# Minibinder edits against the ZC3H12A NYN domain

The target was the RNase NYN domain of the human endoribonuclease ZC3H12A.

Target sequence: LRPVVIDGSNVAMSHGNKEVFSCRGILLAVNWFLERGHTDITVFVPSWRKEQPRPDVPITDQHILRELEKKKILVFTPSRRVGGKRVVCYDDRFIVKLAYESDGIVVSNDTYRDLQGERQEWKRFIEERLLMYSFVNDKFMPPDDPLGRHGPSLDN

Starting binder: WEEARLKRRFRWYKRWLRWLERVIRELRKENNPNEGILKQLIEVREKAKELLKLLRKRIIELRRERQ

Modelled complex:
Amino acid sequence: LRPVVIDGSNVAMSHGNKEVFSCRGILLAVNWFLERGHTDITVFVPSWRKEQPRPDVPITDQHILRELEKKKILVFTPSRRVGGKRVVCYDDRFIVKLAYESDGIVVSNDTYRDLQGERQEWKRFIEERLLMYSFVNDKFMPPDDPLGRHGPSLDN
Amino acid sequence: WEEARLKRRFRWYKRWLRWLERVIRELRKENNPNEGILKQLIEVREKAKELLKLLRKRIIELRRERQ
Repeated sequence: LRPVVIDGSNVAMSHGNKEVFSCRGILLAVNWFLERGHTDITVFVPSWRKEQPRPDVPITDQHILRELEKKKILVFTPSRRVGGKRVVCYDDRFIVKLAYESDGIVVSNDTYRDLQGERQEWKRFIEERLLMYSFVNDKFMPPDDPLGRHGPSLDN
Repeated sequence: WEEARLKRRFRWYKRWLRWLERVIRELRKENNPNEGILKQLIEVREKAKELLKLLRKRIIELRRERQ
């Protein structure tokens, strides 16, 4: 099985309907892969997400982030505040770089257009190894192909 | 080989896009559809379309490189 690299922010915001950073969405995705025998799972989340929540920046089930970090599944990426509330996050680069270097997959609905323009090998990697997903009935649901093996190639 | 892999991946995501469109249509039929879930699925549909465009462009490039 290939290493799995999860864009934590993309998954959490998708589960939270683009309004709330829903940490339970991350757990659902991690469990989906664990139940299928994946042992090399890394979730990236910006480090500012572990700070105390503010009313205008909603997050739910925040304790999940630390629990997954303790299990060495989740890694916080460096982030900074610039001009007050704005944070500069480097997580998309960590995500694509780790997945590329480990010959893994990236779990995200983001095509990473700026990173594609930066390096041709990352462009080719994203085209072949991005795994998109949806949440339906509170279930993490990547695409399924009953006529083939996994797609993208999860186990090759 | 690369072209064949990308064509298979394109067809796979195209089938997934059709499934997404069906799910969205069924959710709109419900008496009290969840607008948050519907919004999320519509965005996923648009992102799937973006990936399909990228794959299509790459397949065309590979064909031109062989000429």

All structures and binding effects were predicted from modelled interfaces, and none was measured.

## E2R/W19K/I37Q

Predicted affinity for E2R/W19K/I37Q was compromised, so the starting binder remained the parent sequence. In helix 1, R2 traded a like-charge neighbour, target E128, for another, target R124. K19 formed a salt bridge with target D144 but gave up the tryptophan's contact with target M141. In helix 2, Q37 hydrogen-bonded to the backbone of target F135 and N137, where isoleucine had made little contact. The lost hydrophobic packing may have outweighed these polar gains.

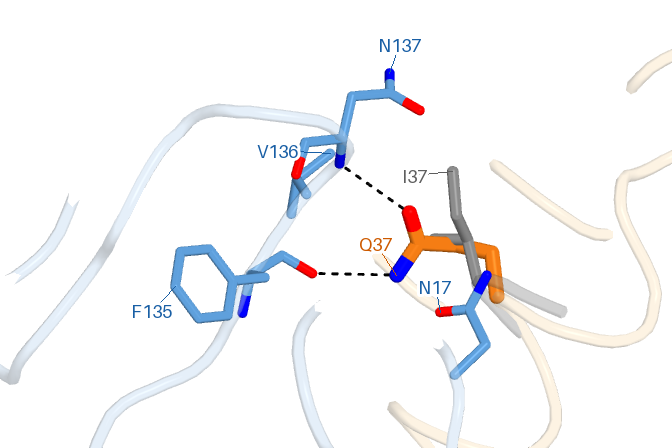
I37Q near target N17, F135, V136 and N137, with the old side chain gray, the new one orange and target residues blue. In every panel, a dashed line is a polar contact in that particular model; only those that persist from model to model count as bonds in the text.

## L6F/L41A/A48Q

L6F/L41A/A48Q yielded a binder predicted to grip far less firmly than the parent sequence, and it could not be docked reliably. L41 in helix 2 had rested against target V136, while L6 and A48 only grazed target E128 and M132, respectively. Alanine may have left a gap, or the larger side chains may have crowded the interface.

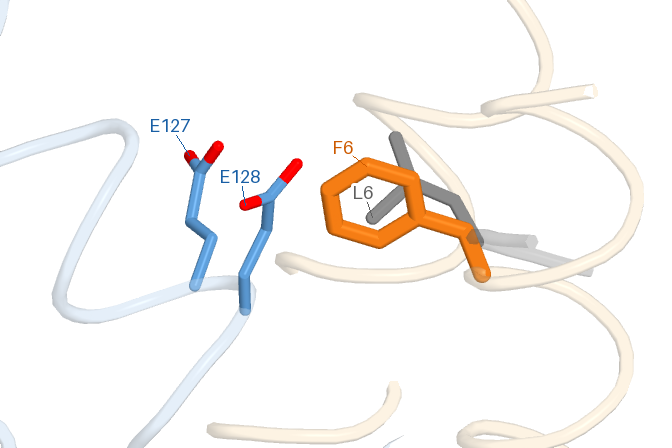
L6F beside target E127 and E128.

## R9I/W16F/Q40N

The R9I/W16F/Q40N change badly hurt predicted binding and left the binder's placement uncertain. R9 in helix 1 had hydrogen-bonded to the backbone of target E127, E128 and L130, which an isoleucine side chain cannot do. W16 had lain against target M132, Y133 and P143, and Q40 had bonded to the backbone of target F135. Losing the arginine was a plausible cause, though not an isolated one.

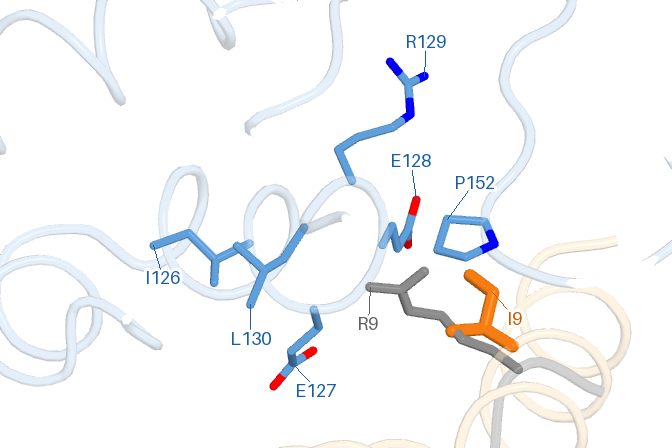
R9I with target residues I126 through L130 and P152.

## G36K/E43L/L51V

Computed affinity for G36K/E43L/L51V was severely compromised, with no dependable binding mode. All three edits lay in helix 2. Leucine could not reproduce E43's salt bridge with target K18, valine shortened the side chain that had met target M132, and lysine added bulk near target N17. Any of these could have contributed.

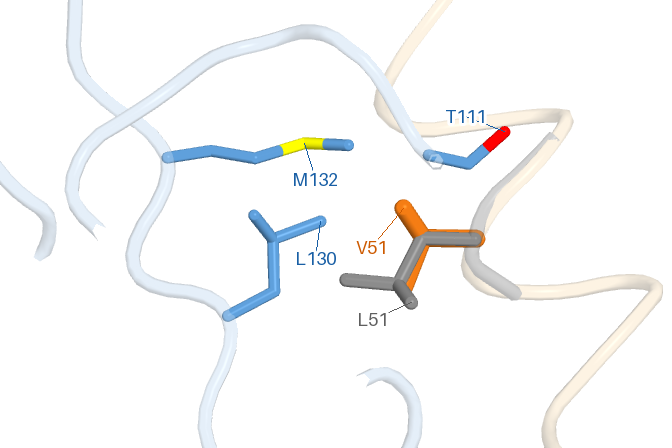
L51V superimposed on the parent's pose, near target T111, L130 and M132.

## E2I/I37K/Q40R

The E2I/I37K/Q40R mutant was predicted to hold the target far more weakly and found no convincing orientation. It removed an acid near target E128, but placed long cationic side chains where I37 had skimmed target N17 and F135 and Q40 had engaged target S14 and F135. That patch may not accommodate so much added length and charge.

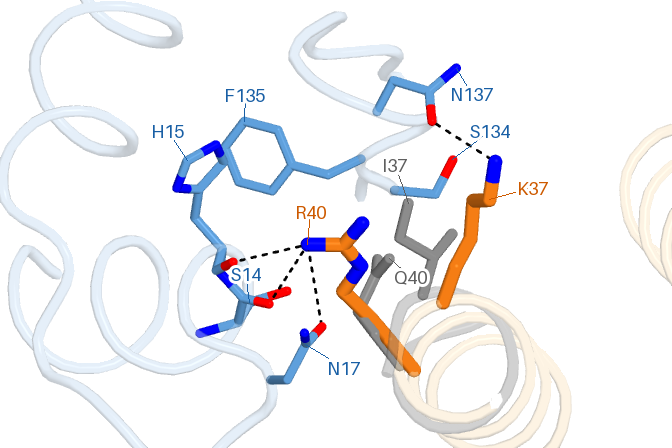
Q40R and I37K near target S14, H15, N17, F135 and N137.

## G36A/L54Q

The G36A/L54Q change greatly hurt modelled binding. A36 settled against target N17, and Q54 exchanged leucine's contact with target T111 for hydrogen bonds to target Q116 and E127. Elsewhere in helix 2, Q40 moved its backbone hydrogen bond from target F135 to S14, and L41 left target V136. Loosening along that target strand may have mattered more than the new bonds.

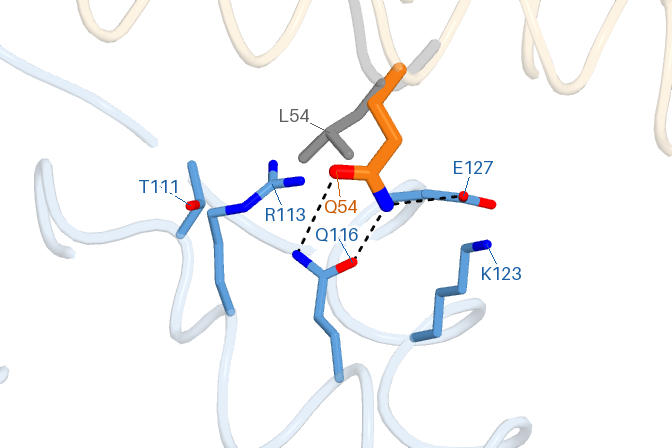
L54Q among target T111, R113, Q116, K123 and E127.

## G36A/L51F

Predicted affinity for G36A/L51F was compromised. F51 kept leucine's contact with target M132 and also reached target T111, E127 and L130, while A36 stayed marginal to target N17. However, binder Q40 no longer nestled against target S14, nor binder L41 against target V136. The larger ring may have shifted helix 2, gaining local contact at a cost further along.

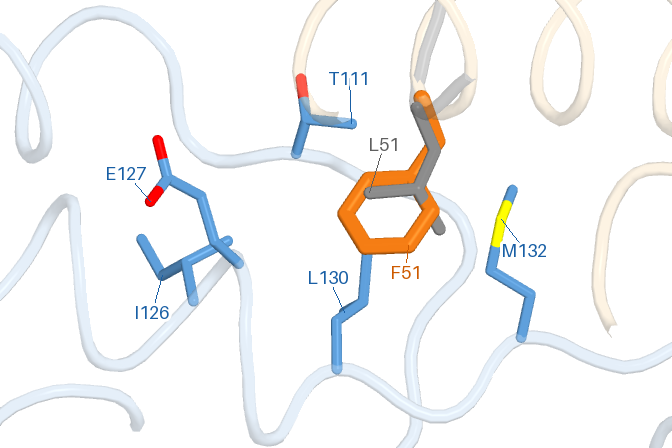
L51F with target T111, I126, E127, L130 and M132.

## I37W/V44I/R58I

I37W/V44I/R58I gave a much looser predicted grip and no trustworthy complex. The first two edits enlarged helix 2 side chains that had only brushed the target, I37 at N17 and F135, and V44 at N109, Y133 and S134. R58 had lain along target R124 and E127. Removing its repulsion with R124 also removed a charge complementary to E127, which may have been costly.

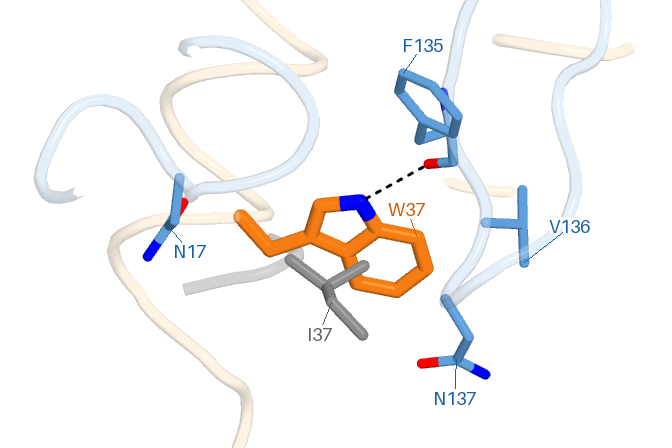
I37W near target N17, F135, V136 and N137.

## E50A/L55N/R58L

The E50A/L55N/R58L change sharply hurt predicted binding, and the mutant's position was unresolved. E50 had been peripheral to target T111, but L55 and R58 had both leaned on target E127. Asparagine offered less nonpolar surface and leucine no charge, so this end of helix 2 probably lost support.

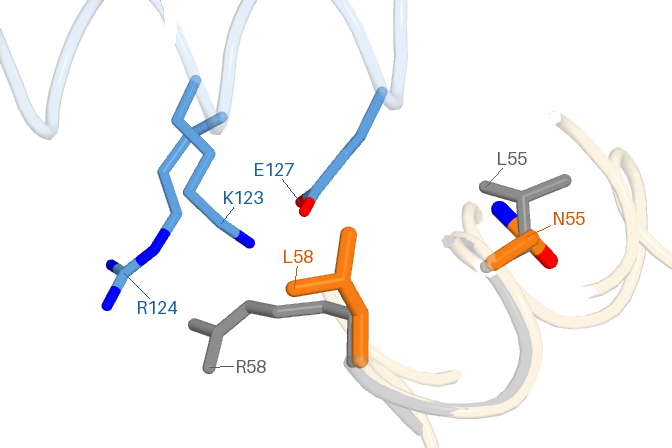
R58L and L55N overlaid on the parent's pose, beside target K123, R124 and E127.

## R9L/Q40N

Modelled affinity for R9L/Q40N was heavily compromised. L9 still touched target E128 but lost arginine's hydrogen bonds to the backbone of target E127, E128 and L130. N40 bonded to target S14 without reaching F135, and binder L41 slipped off target V136. Arginine seemed suited to capping the carbonyls exposed at the end of the target helix, a job no aliphatic side chain could do.

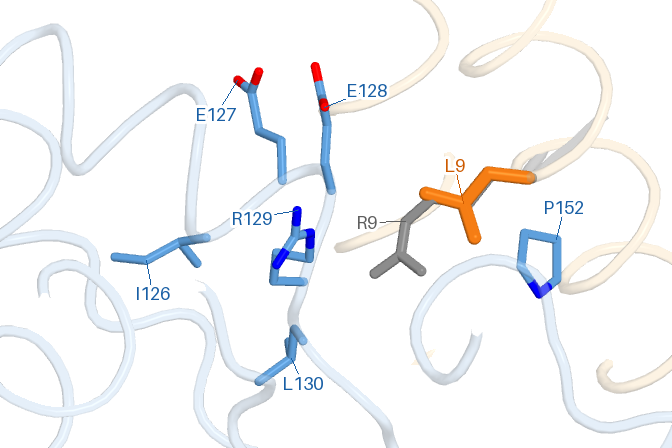
R9L with target residues I126 through L130 and P152.

## K47N/L54Y

K47N/L54Y yielded a binder expected to grip far less firmly, with no credible docking arrangement. In helix 2, K47 had rested on target N109 and L54 on target T111. Asparagine may have fallen short of its partner, or tyrosine may have been too bulky.

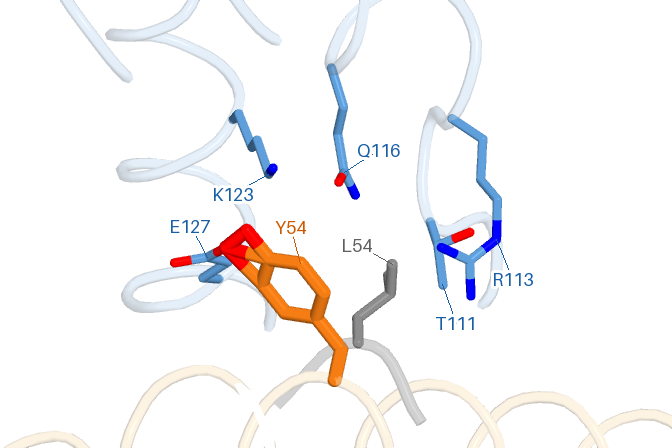
L54Y among target T111, R113, Q116, K123 and E127.

## W12M/I37Q

The W12M/I37Q change helped predicted binding, and this mutant became the parent sequence. In helix 1, W12 had covered target L131, P143, D145, G151 and P152, whereas M12 kept only the prolines. Q37 made glancing contact with target N17 and F135 through N137. Meanwhile, binder W19 gained target V136, and binder R58 formed a salt bridge with target E127. Flexible methionine may have let the helices seat better, but neither edit was tested alone.

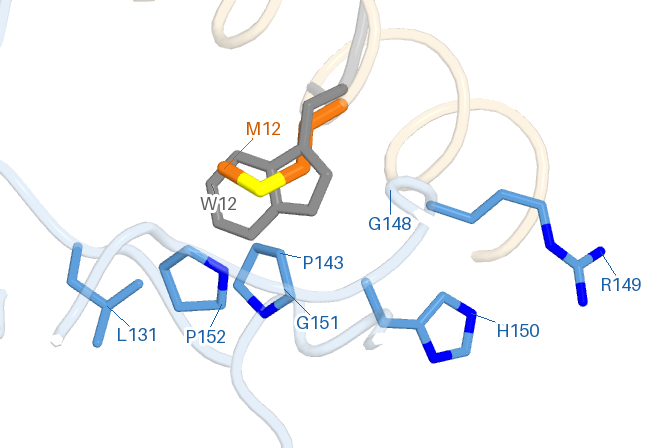
W12M near target L131, P143 and G148 through P152.

## W1S/W16F/L54Q

Predicted affinity for W1S/W16F/L54Q was improved, making it the new parent sequence. Position 1 had no persistent target contact before or after. F16 retained target Y133 and P143 but released M132, and Q54 left target T111 to hydrogen-bond with target Q116 and E127, polar partners suited to an amide. Binder L6 came to rest on target E127 and E128, although binder R58 lost its salt bridge. W16F and L54Q had each appeared in a much poorer mutant, so their effects apparently depended on the accompanying residues.

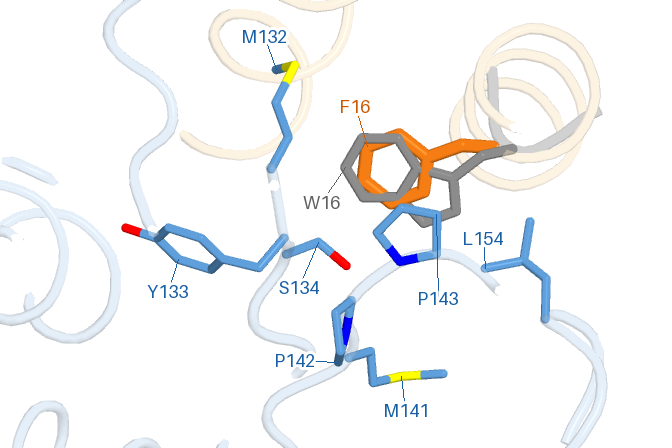
W16F with target M132, Y133, S134, M141, P142, P143 and L154.

## E2Y/Y13Q/L41V

The E2Y/Y13Q/L41V mutant was predicted to grip less firmly than the parent sequence. Y2 replaced an acid near target E127 and E128, bonding to the former, and V41 remained as peripheral as leucine. Q13, however, only skimmed target M132. Tyrosine had covered target M132 and P143 and hydrogen-bonded to the backbone of L130 and M132, so its removal from helix 1 was the likeliest cost.

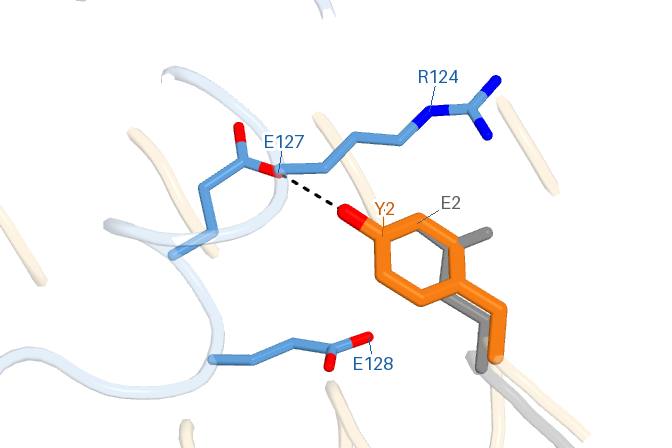
E2Y beside target R124, E127 and E128.

## L6A/Q37R

The L6A/Q37R change hurt computed binding. A6 could not maintain leucine's contact with target E127 and E128, and R37, like glutamine, made only light contact around target N17 and F135. Binder Q40 lost its bond to the backbone of target F135. A new salt bridge between binder E61 and target R124 apparently did not compensate.

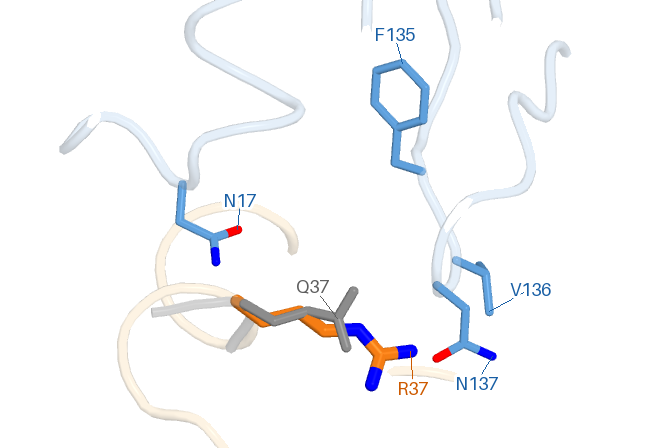
Q37R near target N17, F135, V136 and N137.

## R8A/Y13W/Q54N

Predicted affinity for R8A/Y13W/Q54N was severely compromised, and no reliable complex emerged. R8 had no lasting target contact, which cast suspicion on the other edits. Tryptophan lacked the hydroxyl with which Y13 could bond to the backbone of target L130 and M132, and asparagine may have been too short to bridge target Q116 and E127.

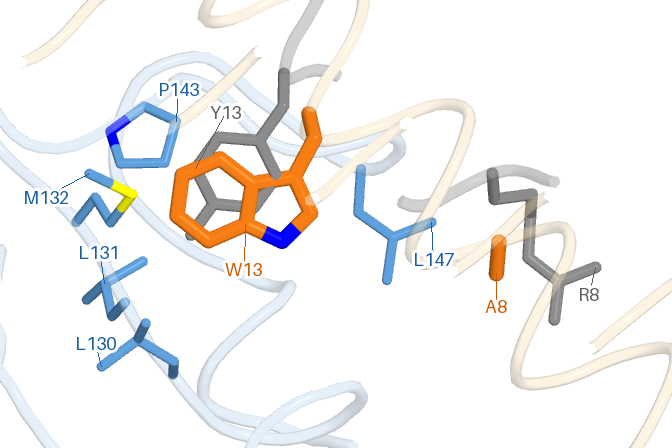
Y13W and R8A near target L130, L131, M132, P143 and L147.

## G36A/Q40N/E50D

G36A/Q40N/E50D yielded a binder predicted to grip about as firmly as the parent sequence, which was retained. A36 met target E19, and N40 bonded to target S14 while giving up F135. D50 lost glutamate's hydrogen bond to target T111. New bonds from binder Q37 to target N137 and binder Q54 to target R113 may have offset those losses. G36A and Q40N, previously seen only in poorer mutants, were thus tolerable in this combination.

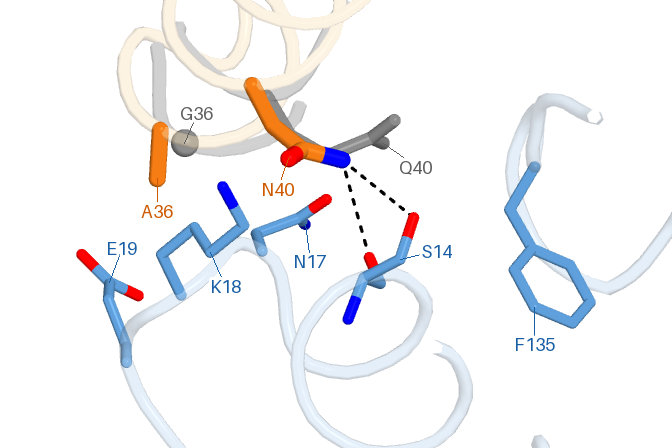
Q40N and G36A with target S14, N17, K18, E19 and F135.

## L55R/R58Q/E61Y

The L55R/R58Q/E61Y change greatly hurt predicted binding and left the docking uncertain. L55 and R58 had pressed against target E127, while E61 only approached target R124. Arginine at 55 might have paired with the acid, but it evidently did not make up for the changes at this end of helix 2.

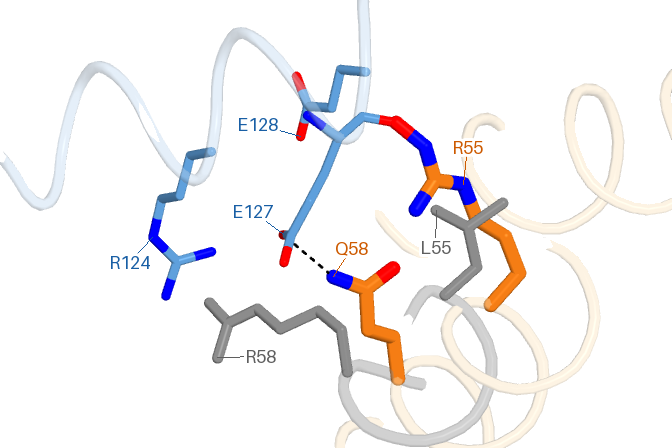
R58Q and L55R beside target R124, E127 and E128.

## The accumulated edits: W1S/W12M/W16F/I37Q/L54Q

The best design combined W12M/I37Q with W1S/W16F/L54Q. It was predicted to bind far better than the starting binder, through a confidently modelled interface.

Final sequence: SEEARLKRRFRMYKRFLRWLERVIRELRKENNPNEGQLKQLIEVREKAKELLKQLRKRIIELRRERQ

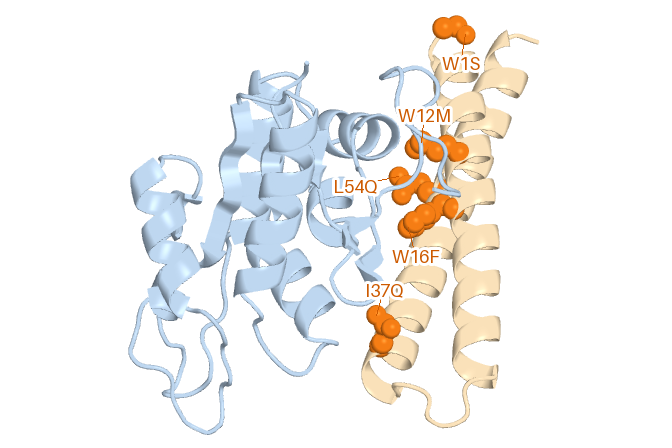
The final complex, with the target pale blue, the binder pale orange and side chains that differ from the start as orange spheres.

## What the predictions favored

On binder helix 1, the predictions favored arginine at 9 and tyrosine at 13, both bonding to the target backbone between E127 and M132. Methionine at 12 and phenylalanine at 16 suited the nonpolar surface around target P143. W19 covered target V136 and M141, L6 supported the contact with target E127 and E128, and R5 and R22 paired with target E128 and D155, respectively.

On helix 2, they favored leucine at 51 against target M132, glutamate at 43 opposite target K18, and an amide at 40 beside target S14. Glutamine at 37 belonged to the best combination, as did glutamine at 54, bonding to target Q116 and E127. L55 and R58 flanked target E127, and every mutant replacing either lost a reliable binding mode.

The predictions argued against aliphatic residues at 9, replacing Y13, resizing L51, and bulky or basic residues at 37. They also gave no support to removing E2 or R58 merely because a like charge lay nearby. Every mutant carried several edits, so these preferences were inferences from combinations, and added local contacts did not by themselves signal stronger predicted binding.